Side-chain requirements of a minibinder for a DUF2325 domain-containing protein

The site on the DUF2325 domain-containing protein of Aceticella autotrophica poses a problem of mixed chemistry. Aromatic and aliphatic side chains lie among charged ones, so a binder must cover nonpolar surface without burying charges that lack a partner.

Target sequence: MSAMIIGGDKLGNIYKNLEKNGYKIVKHITGRKKREIEGGIPCDVDTVFVFIDYVKHEIVNIIKKEGKKRNLKMVFVKRSWSHIAEEVENINV

Starting sequence of the 85-residue minibinder: SISPEVRRKADELVEALMNGEFDPNSPFYQSIKNSLSKSEIIEMMDLVELGFAMKATEKGKSEEEIEEILERAGRAILEALRAGQ

This is the structural model for those sequences.
């Protein structure tokens, strides 16, 4: 399976986790600049991971439309745990 | 690199969430408190967030439904860590 990642600046363990699940990451964009998607989703991509907290709303909408048109597998991840992780970091005991 | 224990706990939680198991008093939450460091718990949370989103999307759950489940599970983790044990 070949995937594009949209969002995030550094992927760290995400690359390893996706590779273990059989994904080859062929492209990663930040999703903060519209020109990053001017070429669309690469033709060899069958899956798109979108970390929507880091991506401009208009870019998310463009990607959703293209993914629907091409019948791509789309995984949208909202990092709702980022604030909980912050609270975990701040536990003193 | 991700320790085997962190990965095992992440996989265990993902499976429980996929099965609709939302018991905030589950022994699981005390087990992560007892067996993982703070940084390992945060790493486990990253794995669960992605792993559950992937599997739940394959099963047809909406983005909104996935977010609600994860918020509830994350709150249970935080409460377990804040308990006096």
């Amino acid at each position: 399976m070949s995937a594009m990642i949209i969002g995030g600046d550094k992927l760290g363990n995400i690359y390893k986790n996706l590779e273990k699940n059989g994904y080859k990451i062929v492209k990663h964009i930040t999703g903060r600049k519209k020109r990053e998607i001017e070429g669309g989703i690469p033709c060899d991509v069958d899956t798109v991971f979108v970390f929507i907290d880091y991506v401009k709303h208009e870019i998310v909408n463009i990607i959703k439309k293209e993914g629907k048109k091409r019948n791509l597998k789309m995984v949208f991840v909202k990092r709702s745990w980022s604030h909980i992780a912050e609270e975990v970091e701040n536990i003193n005991v | 690199s991700i320790s085997p224990e962190v990965r095992r706990k992440a996989d265990e939680l993902v499976e429980a969430l996929m099965n609709g198991e939302f018991d905030p008093n589950s022994p699981f939450y005390q087990s992560i408190k007892n067996s993982l460091s703070k940084s390992e718990i945060i790493e486990m949370m990253d794995l669960v967030e992605l792993g559950f989103a992937m599997k739940a999307t394959e099963k047809g759950k909406s983005e909104e439904e996935i977010e609600e489940i994860l918020e509830r599970a994350g709150r249970a983790i935080l409460e377990a860590l804040r308990a006096g044990q």

Structures and outcomes alike are computed rather than measured, each effect coming from a comparison of scores for predicted interfaces. Each candidate is made from the running best, initially the starting design, and compared with it. All substitutions are in the binder, and the residues they contact belong to the target.

(1) The pair p.Glu58Leu and p.Leu78Trp is inferior by the score and is discarded. Previously, Glu58 in helix 3 forms a salt bridge with target Lys73, and Leu78 in helix 4 rests against Ile84 and Glu87. The candidate has no reliable pose, so neither lost charge nor added bulk can be singled out.

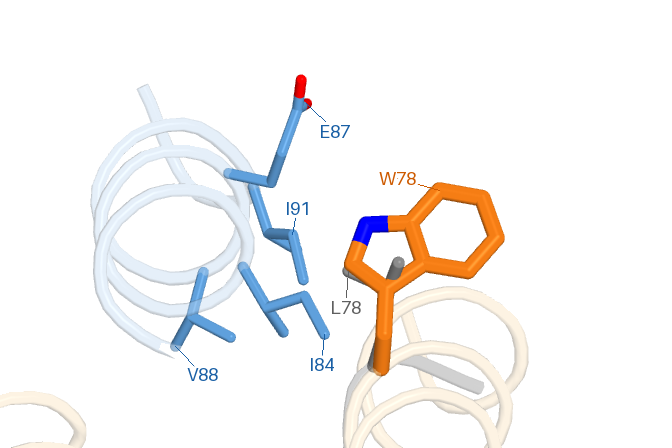
Substitution p.Leu78Trp near target Ile84, Glu87, Val88 and Ile91, with the old side chain gray, the new one orange and target residues blue. Dashes in these pictures mark polar contacts in a single prediction; the discussion ignores those that don't recur across predictions.

(2) Together, p.Glu43Val and p.Arg82His are predicted to be harmless but bring no gain, and are not kept. Position 43 in helix 3 gives up its hydrogen bond to target Asn13, while position 82 in helix 4 trades a salt bridge with Glu87 for contact with Ile91. Neither polar interaction appears indispensable.

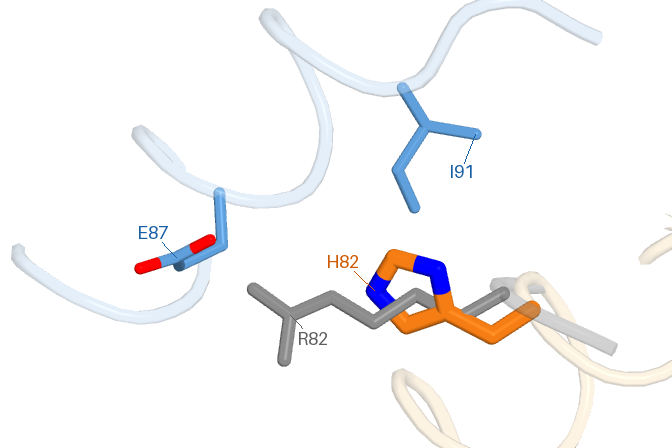
Substitution p.Arg82His beside target Glu87 and Ile91.

(3) With p.Glu49Val and p.Glu67Gln the score is essentially level, and the starting design stays. In helix 3, Val49 still touches target Trp81 but cannot reproduce glutamate's salt bridge to Arg79 or its hydrogen bonds to the Ser80 and Trp81 backbone. In helix 4, Gln67 lies against Lys78 without the former salt bridge. The contacts do not explain why these losses cost so little.

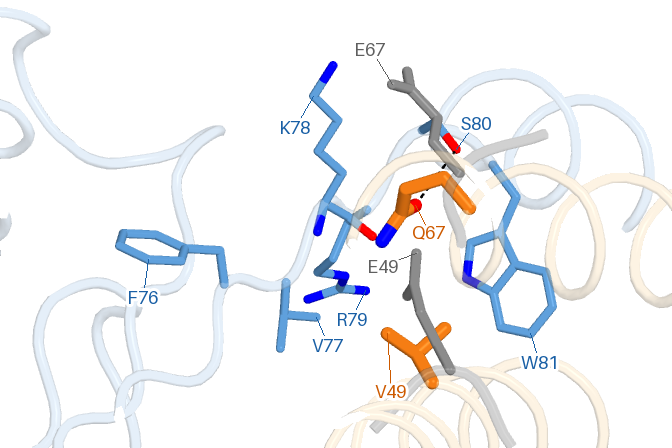
Substitutions p.Glu49Val and p.Glu67Gln along the target segment from Phe76 to Trp81.

(4) Alone, p.Asp46His is far superior by the score and becomes the running best. The salt bridge from this helix 3 position to target Arg79 gives way to a hydrogen bond plus packing against the same residue. Binder Leu50 also gains contact with Val77, and binder Leu70 with Ser80. An imidazole can both hydrogen-bond and present a flat face to arginine, which may suit this spot better than a small carboxylate.

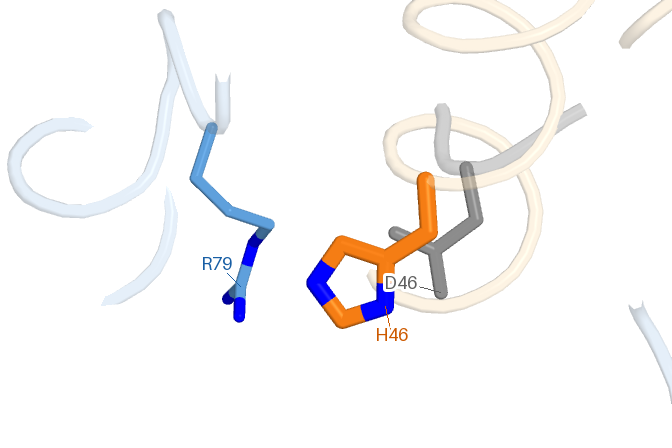
Substitution p.Asp46His beside target Arg79.

(5) Combining p.Ile2Glu, p.Ile42Met and p.Glu49Val is predicted to be very harmful, and the candidate is dropped. In the running best, loop residue Ile2 touches target Asn13, Ile42 in helix 3 meets Ala85 and Glu89, and Glu49 engages Arg79 through Trp81. No dependable pose remains. Val49 is tolerated in candidate 3, but alongside Asp46, so the cause stays open.

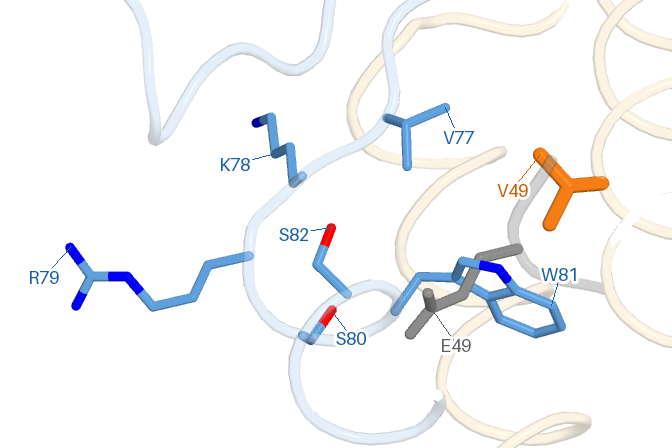
Substitution p.Glu49Val with the target segment from Val77 to Ser82.

(6) A candidate carrying p.Glu43Gln and p.Glu58Phe is markedly inferior by the score and is set aside. Gln43 loses the hydrogen bond to target Asn13, and Phe58 meets Tyr23 instead of pairing with Lys73. The binder shifts, and its His46 and Glu49 no longer pack against Arg79. Since valine is tolerated at 43, suspicion falls on position 58, although no candidate isolates it.

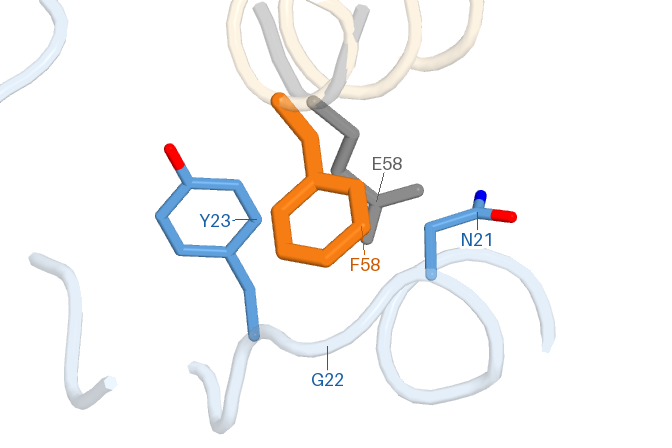
Substitution p.Glu58Phe near target Asn21, Gly22 and Tyr23, with the old binder laid onto the new pose.

(7) The set p.Val48Ile, p.Glu49Val and p.Leu81Ala is predicted to be strongly harmful and is rejected. Ile48 in helix 3 keeps contact with target Trp81, but Val49 again forfeits the polar bonds to that loop, and Ala81 in helix 4 scarcely reaches Ile91. Binder His46 also loses its packing on Arg79, and binder Glu67 its salt bridge to Lys78. A loosened hold on the loop may be responsible.

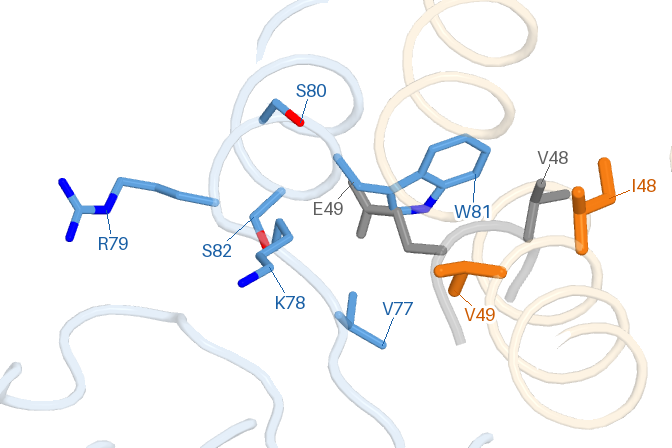
Substitutions p.Glu49Val and p.Val48Ile beside the target segment from Val77 to Ser82.

(8) Introducing p.Glu43Gly, p.Val48Ala and p.Glu63Asp gives a far inferior candidate by the score, which is not retained. All three shorten side chains that contact the target: Glu43 at Asn13, Val48 at Trp81, and Glu63, in helix 4, at Lys64 and Phe76. Glycine may also destabilize helix 3, but without a credible pose the cause is unresolved.

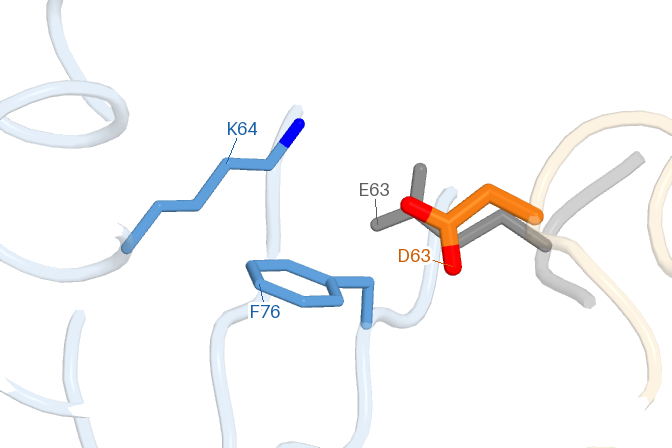
Substitution p.Glu63Asp near target Lys64 and Phe76.

(9) Jointly, p.Lys38Glu, p.Met45Tyr and p.Val48Ile are predicted to be harmful and go no further. All lie in helix 3. Lys38 donates hydrogen bonds to the target backbone at Glu89 and Ile91, which a carboxylate cannot do, and Glu38 finds no stable partner. Tyr45 keeps Trp81 but loses Ile84, and Ile48 loses Trp81 as the pose moves.

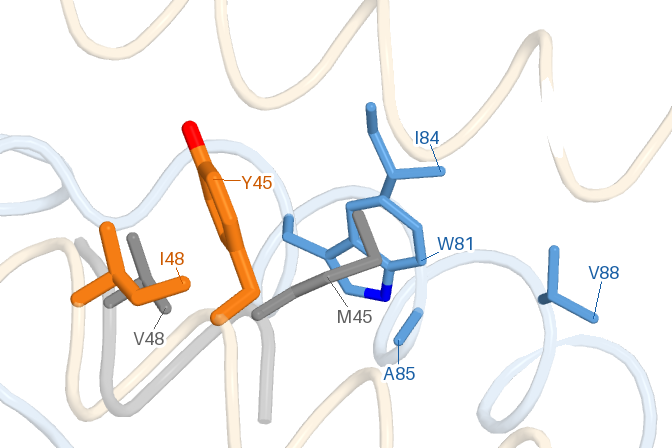
Substitutions p.Met45Tyr and p.Val48Ile with target Trp81, Ile84, Ala85 and Val88.

(10) The score rates p.Arg7Lys with p.Glu67Ser and p.Glu71Asp as greatly inferior, leaving the running best in place. In helix 1, Arg7 lies near the like charge of target Lys20, whereas Lys7 makes no lasting contact. Position 71 in helix 4 remains marginal. The clearest loss is at 67, where serine gives up both the salt bridge to Lys78 and a hydrogen bond to Ser80.

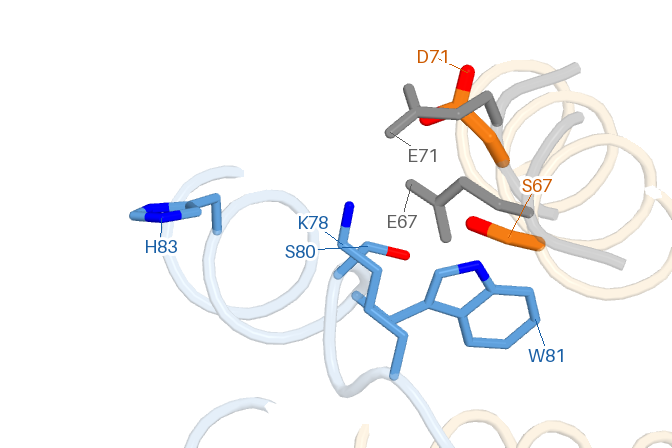
Substitutions p.Glu67Ser and p.Glu71Asp near target Lys78, Ser80, Trp81 and His83.

(11) By itself, p.Glu63Leu is predicted to be harmless, though no improvement, and is not adopted. Leucine retains contact with target Phe76 while the salt bridge to Lys64 disappears, suggesting that this charge pair is dispensable.

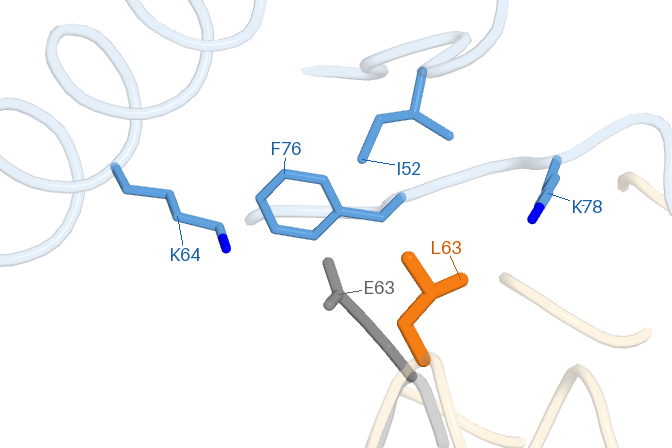
Substitution p.Glu63Leu among target Ile52, Lys64, Phe76 and Lys78.

(12) The single substitution p.His46Ala is far inferior by the score, so histidine stays. Alanine only grazes target Ile14 and Arg79, and the contacts with Val77 and Ser80 gained in candidate 4 vanish. Histidine's advantage therefore seems to come from what its ring provides, beyond removing aspartate's charge.

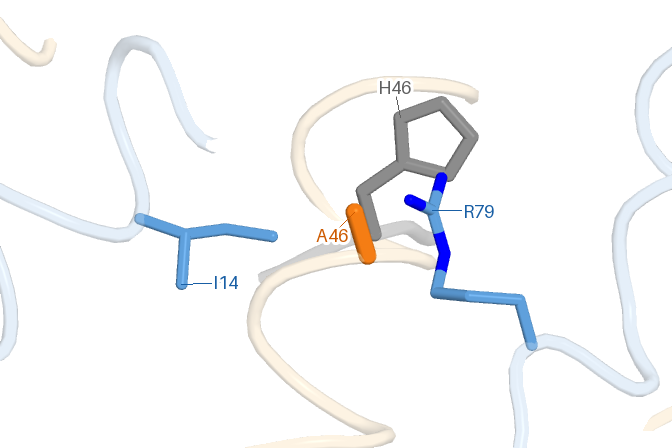
Substitution p.His46Ala near target Ile14 and Arg79.

(13) On its own, p.Leu78Ile is predicted to be very harmful and is discarded. Isoleucine still meets target Glu87 but no longer Ile84. The two side chains are isomers, so shape is the likely issue: branching next to the backbone may keep isoleucine from reaching Ile84.

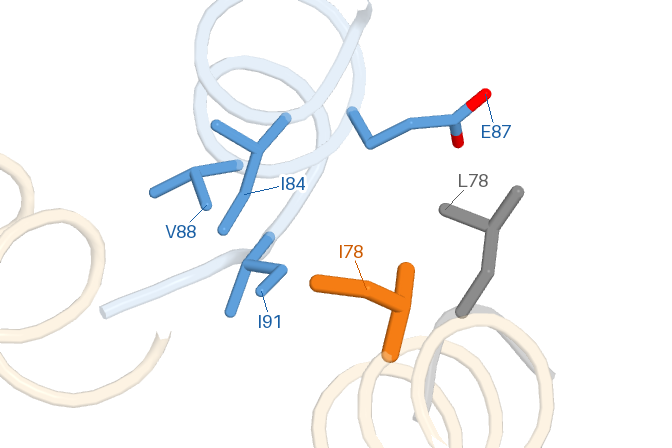
Substitution p.Leu78Ile facing target Ile84, Glu87, Val88 and Ile91.

(14) Shortening one side chain through p.Glu67Asp proves sharply inferior by the score, and glutamate is retained. Aspartate touches target Lys78 but loses both the salt bridge and the hydrogen bond to Ser80. Because glutamine, with glutamate's length, is tolerated in candidate 3, reach may matter more here than negative charge.

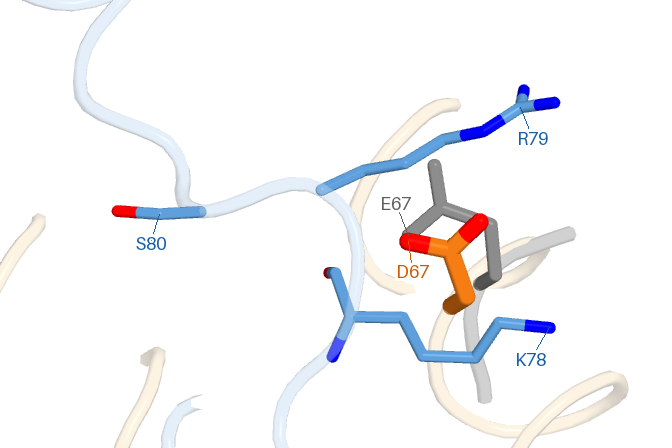
Substitution p.Glu67Asp beside target Lys78, Arg79 and Ser80.

(15) Pairing p.Glu67Lys with p.Glu71Ala is predicted to be highly harmful, and neither is kept. Lys67 loses glutamate's polar bonds and brings a positive charge against target Lys78, while position 71 still only brushes Trp81. Repulsion is a plausible cause, though the two effects are not separated.

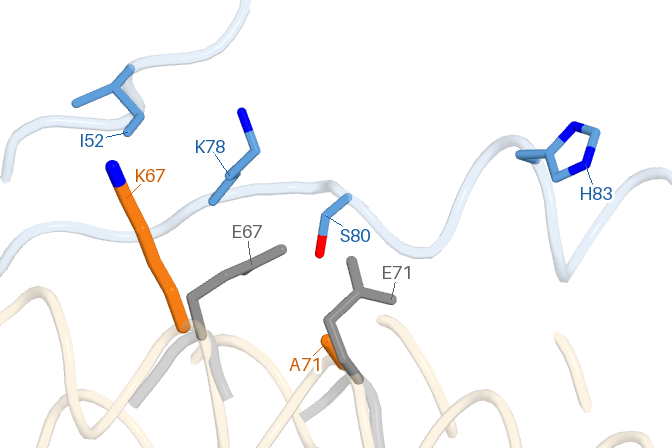
Substitutions p.Glu67Lys and p.Glu71Ala near target Lys78, Ser80 and His83.

(16) The combination of p.Met54Glu, p.Leu70Met and p.Leu78Gln is superior by the score and becomes the running best. In helix 3, Met54 lies against target Leu18, Asn21 and Phe49. Glu54 keeps Phe49, adds Val75, hydrogen-bonds to Tyr23 and forms a salt bridge with Lys73. Met70 in helix 4 preserves leucine's contacts with Ser80 and Trp81. Gln78 reaches Ile84 and adds a hydrogen bond to Glu87. Long side chains with polar tips seem suited to these mixed patches, but the credit cannot be divided.

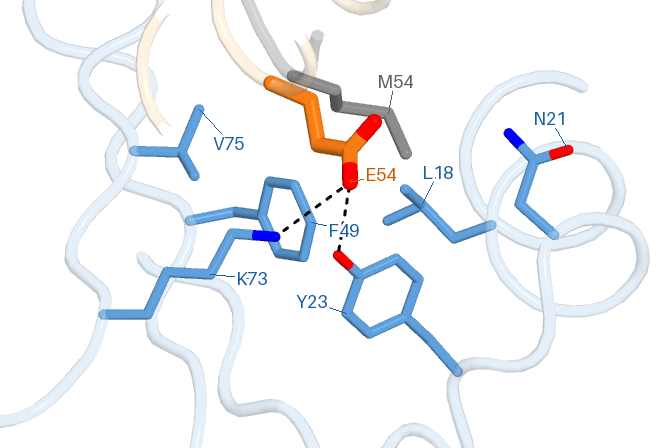
Substitution p.Met54Glu among target Leu18, Asn21, Tyr23, Phe49, Lys73 and Val75.

(17) Adding p.Arg7Gln and p.Leu50Ile is predicted to be helpful, and both are carried forward. Gln7 keeps the hydrogen bond that arginine now makes to target Asn17, without a positive charge near Lys20. Position 50 in helix 3 exchanges Leu18, Phe49 and Val77 for Ile14 and Phe51. Relieved repulsion, a better nonpolar fit or both could account for the gain.

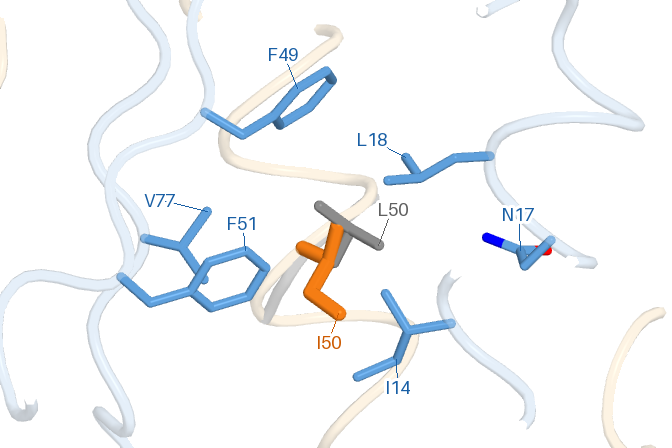
Substitution p.Leu50Ile among target Ile14, Asn17, Leu18, Phe49, Phe51 and Val77.

(18) Enlarging a helix 4 residue with p.Ile77Trp is far inferior by the score, and isoleucine remains. Tryptophan touches target Ile84 as well as Trp81, but binder Leu13 loses Trp81, and the hydrogen bonds from binder Gln7 to Asn17 and from binder His46 to Arg79 break. The large ring probably crowds the space around Trp81.

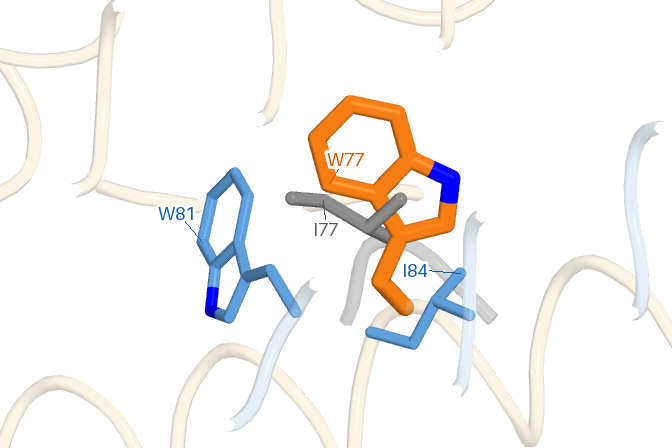
Substitution p.Ile77Trp beside target Trp81 and Ile84, with the old binder laid onto the new pose.

The best design overall is candidate 17, which carries p.Arg7Gln, p.Asp46His, p.Leu50Ile, p.Met54Glu, p.Leu70Met and p.Leu78Gln. It is far superior to the start by the score, and its interface is predicted with confidence.

Final sequence: SISPEVQRKADELVEALMNGEFDPNSPFYQSIKNSLSKSEIIEMMHLVEIGFAEKATEKGKSEEEIEEIMERAGRAIQEALRAGQ

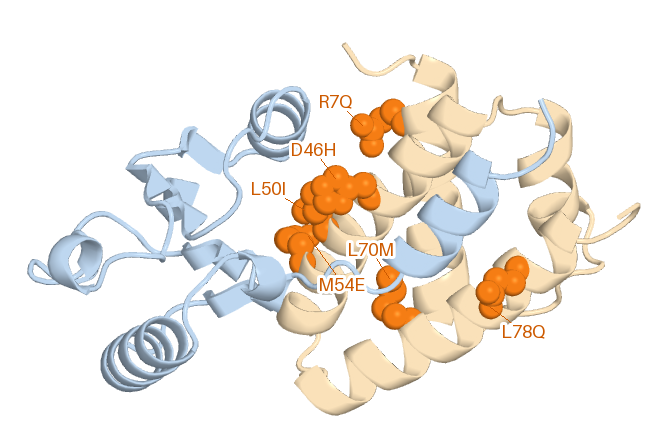
The final complex, with the target pale blue, the binder pale orange and side chains that differ from the start shown as orange spheres.

The predictions favor a binder that grips the target loop from Lys78 to Trp81. The firmest evidence supports histidine at binder position 46, against Arg79, and a side chain of glutamate's length at 67. Target Trp81 is enclosed by the binder's nonpolar Leu13, Leu17, Met45, Val48, Met70, Ala73 and Ile77. Position 78 appears to need a side chain that reaches target Ile84, such as leucine or glutamine.

Evidence from combined substitutions also favors glutamates at binder positions 54 and 58 near target Lys73, an aliphatic residue at 50, a neutral hydrogen-bonding residue at 7 and lysine at 38. Binder Glu49 bonds to the loop, although its necessity is unsettled, and positions 43, 63 and 82 tolerate some change. The predictions argue against alanine or aspartate at 46, short or positive side chains at 67, isoleucine at 78 and tryptophan at 77.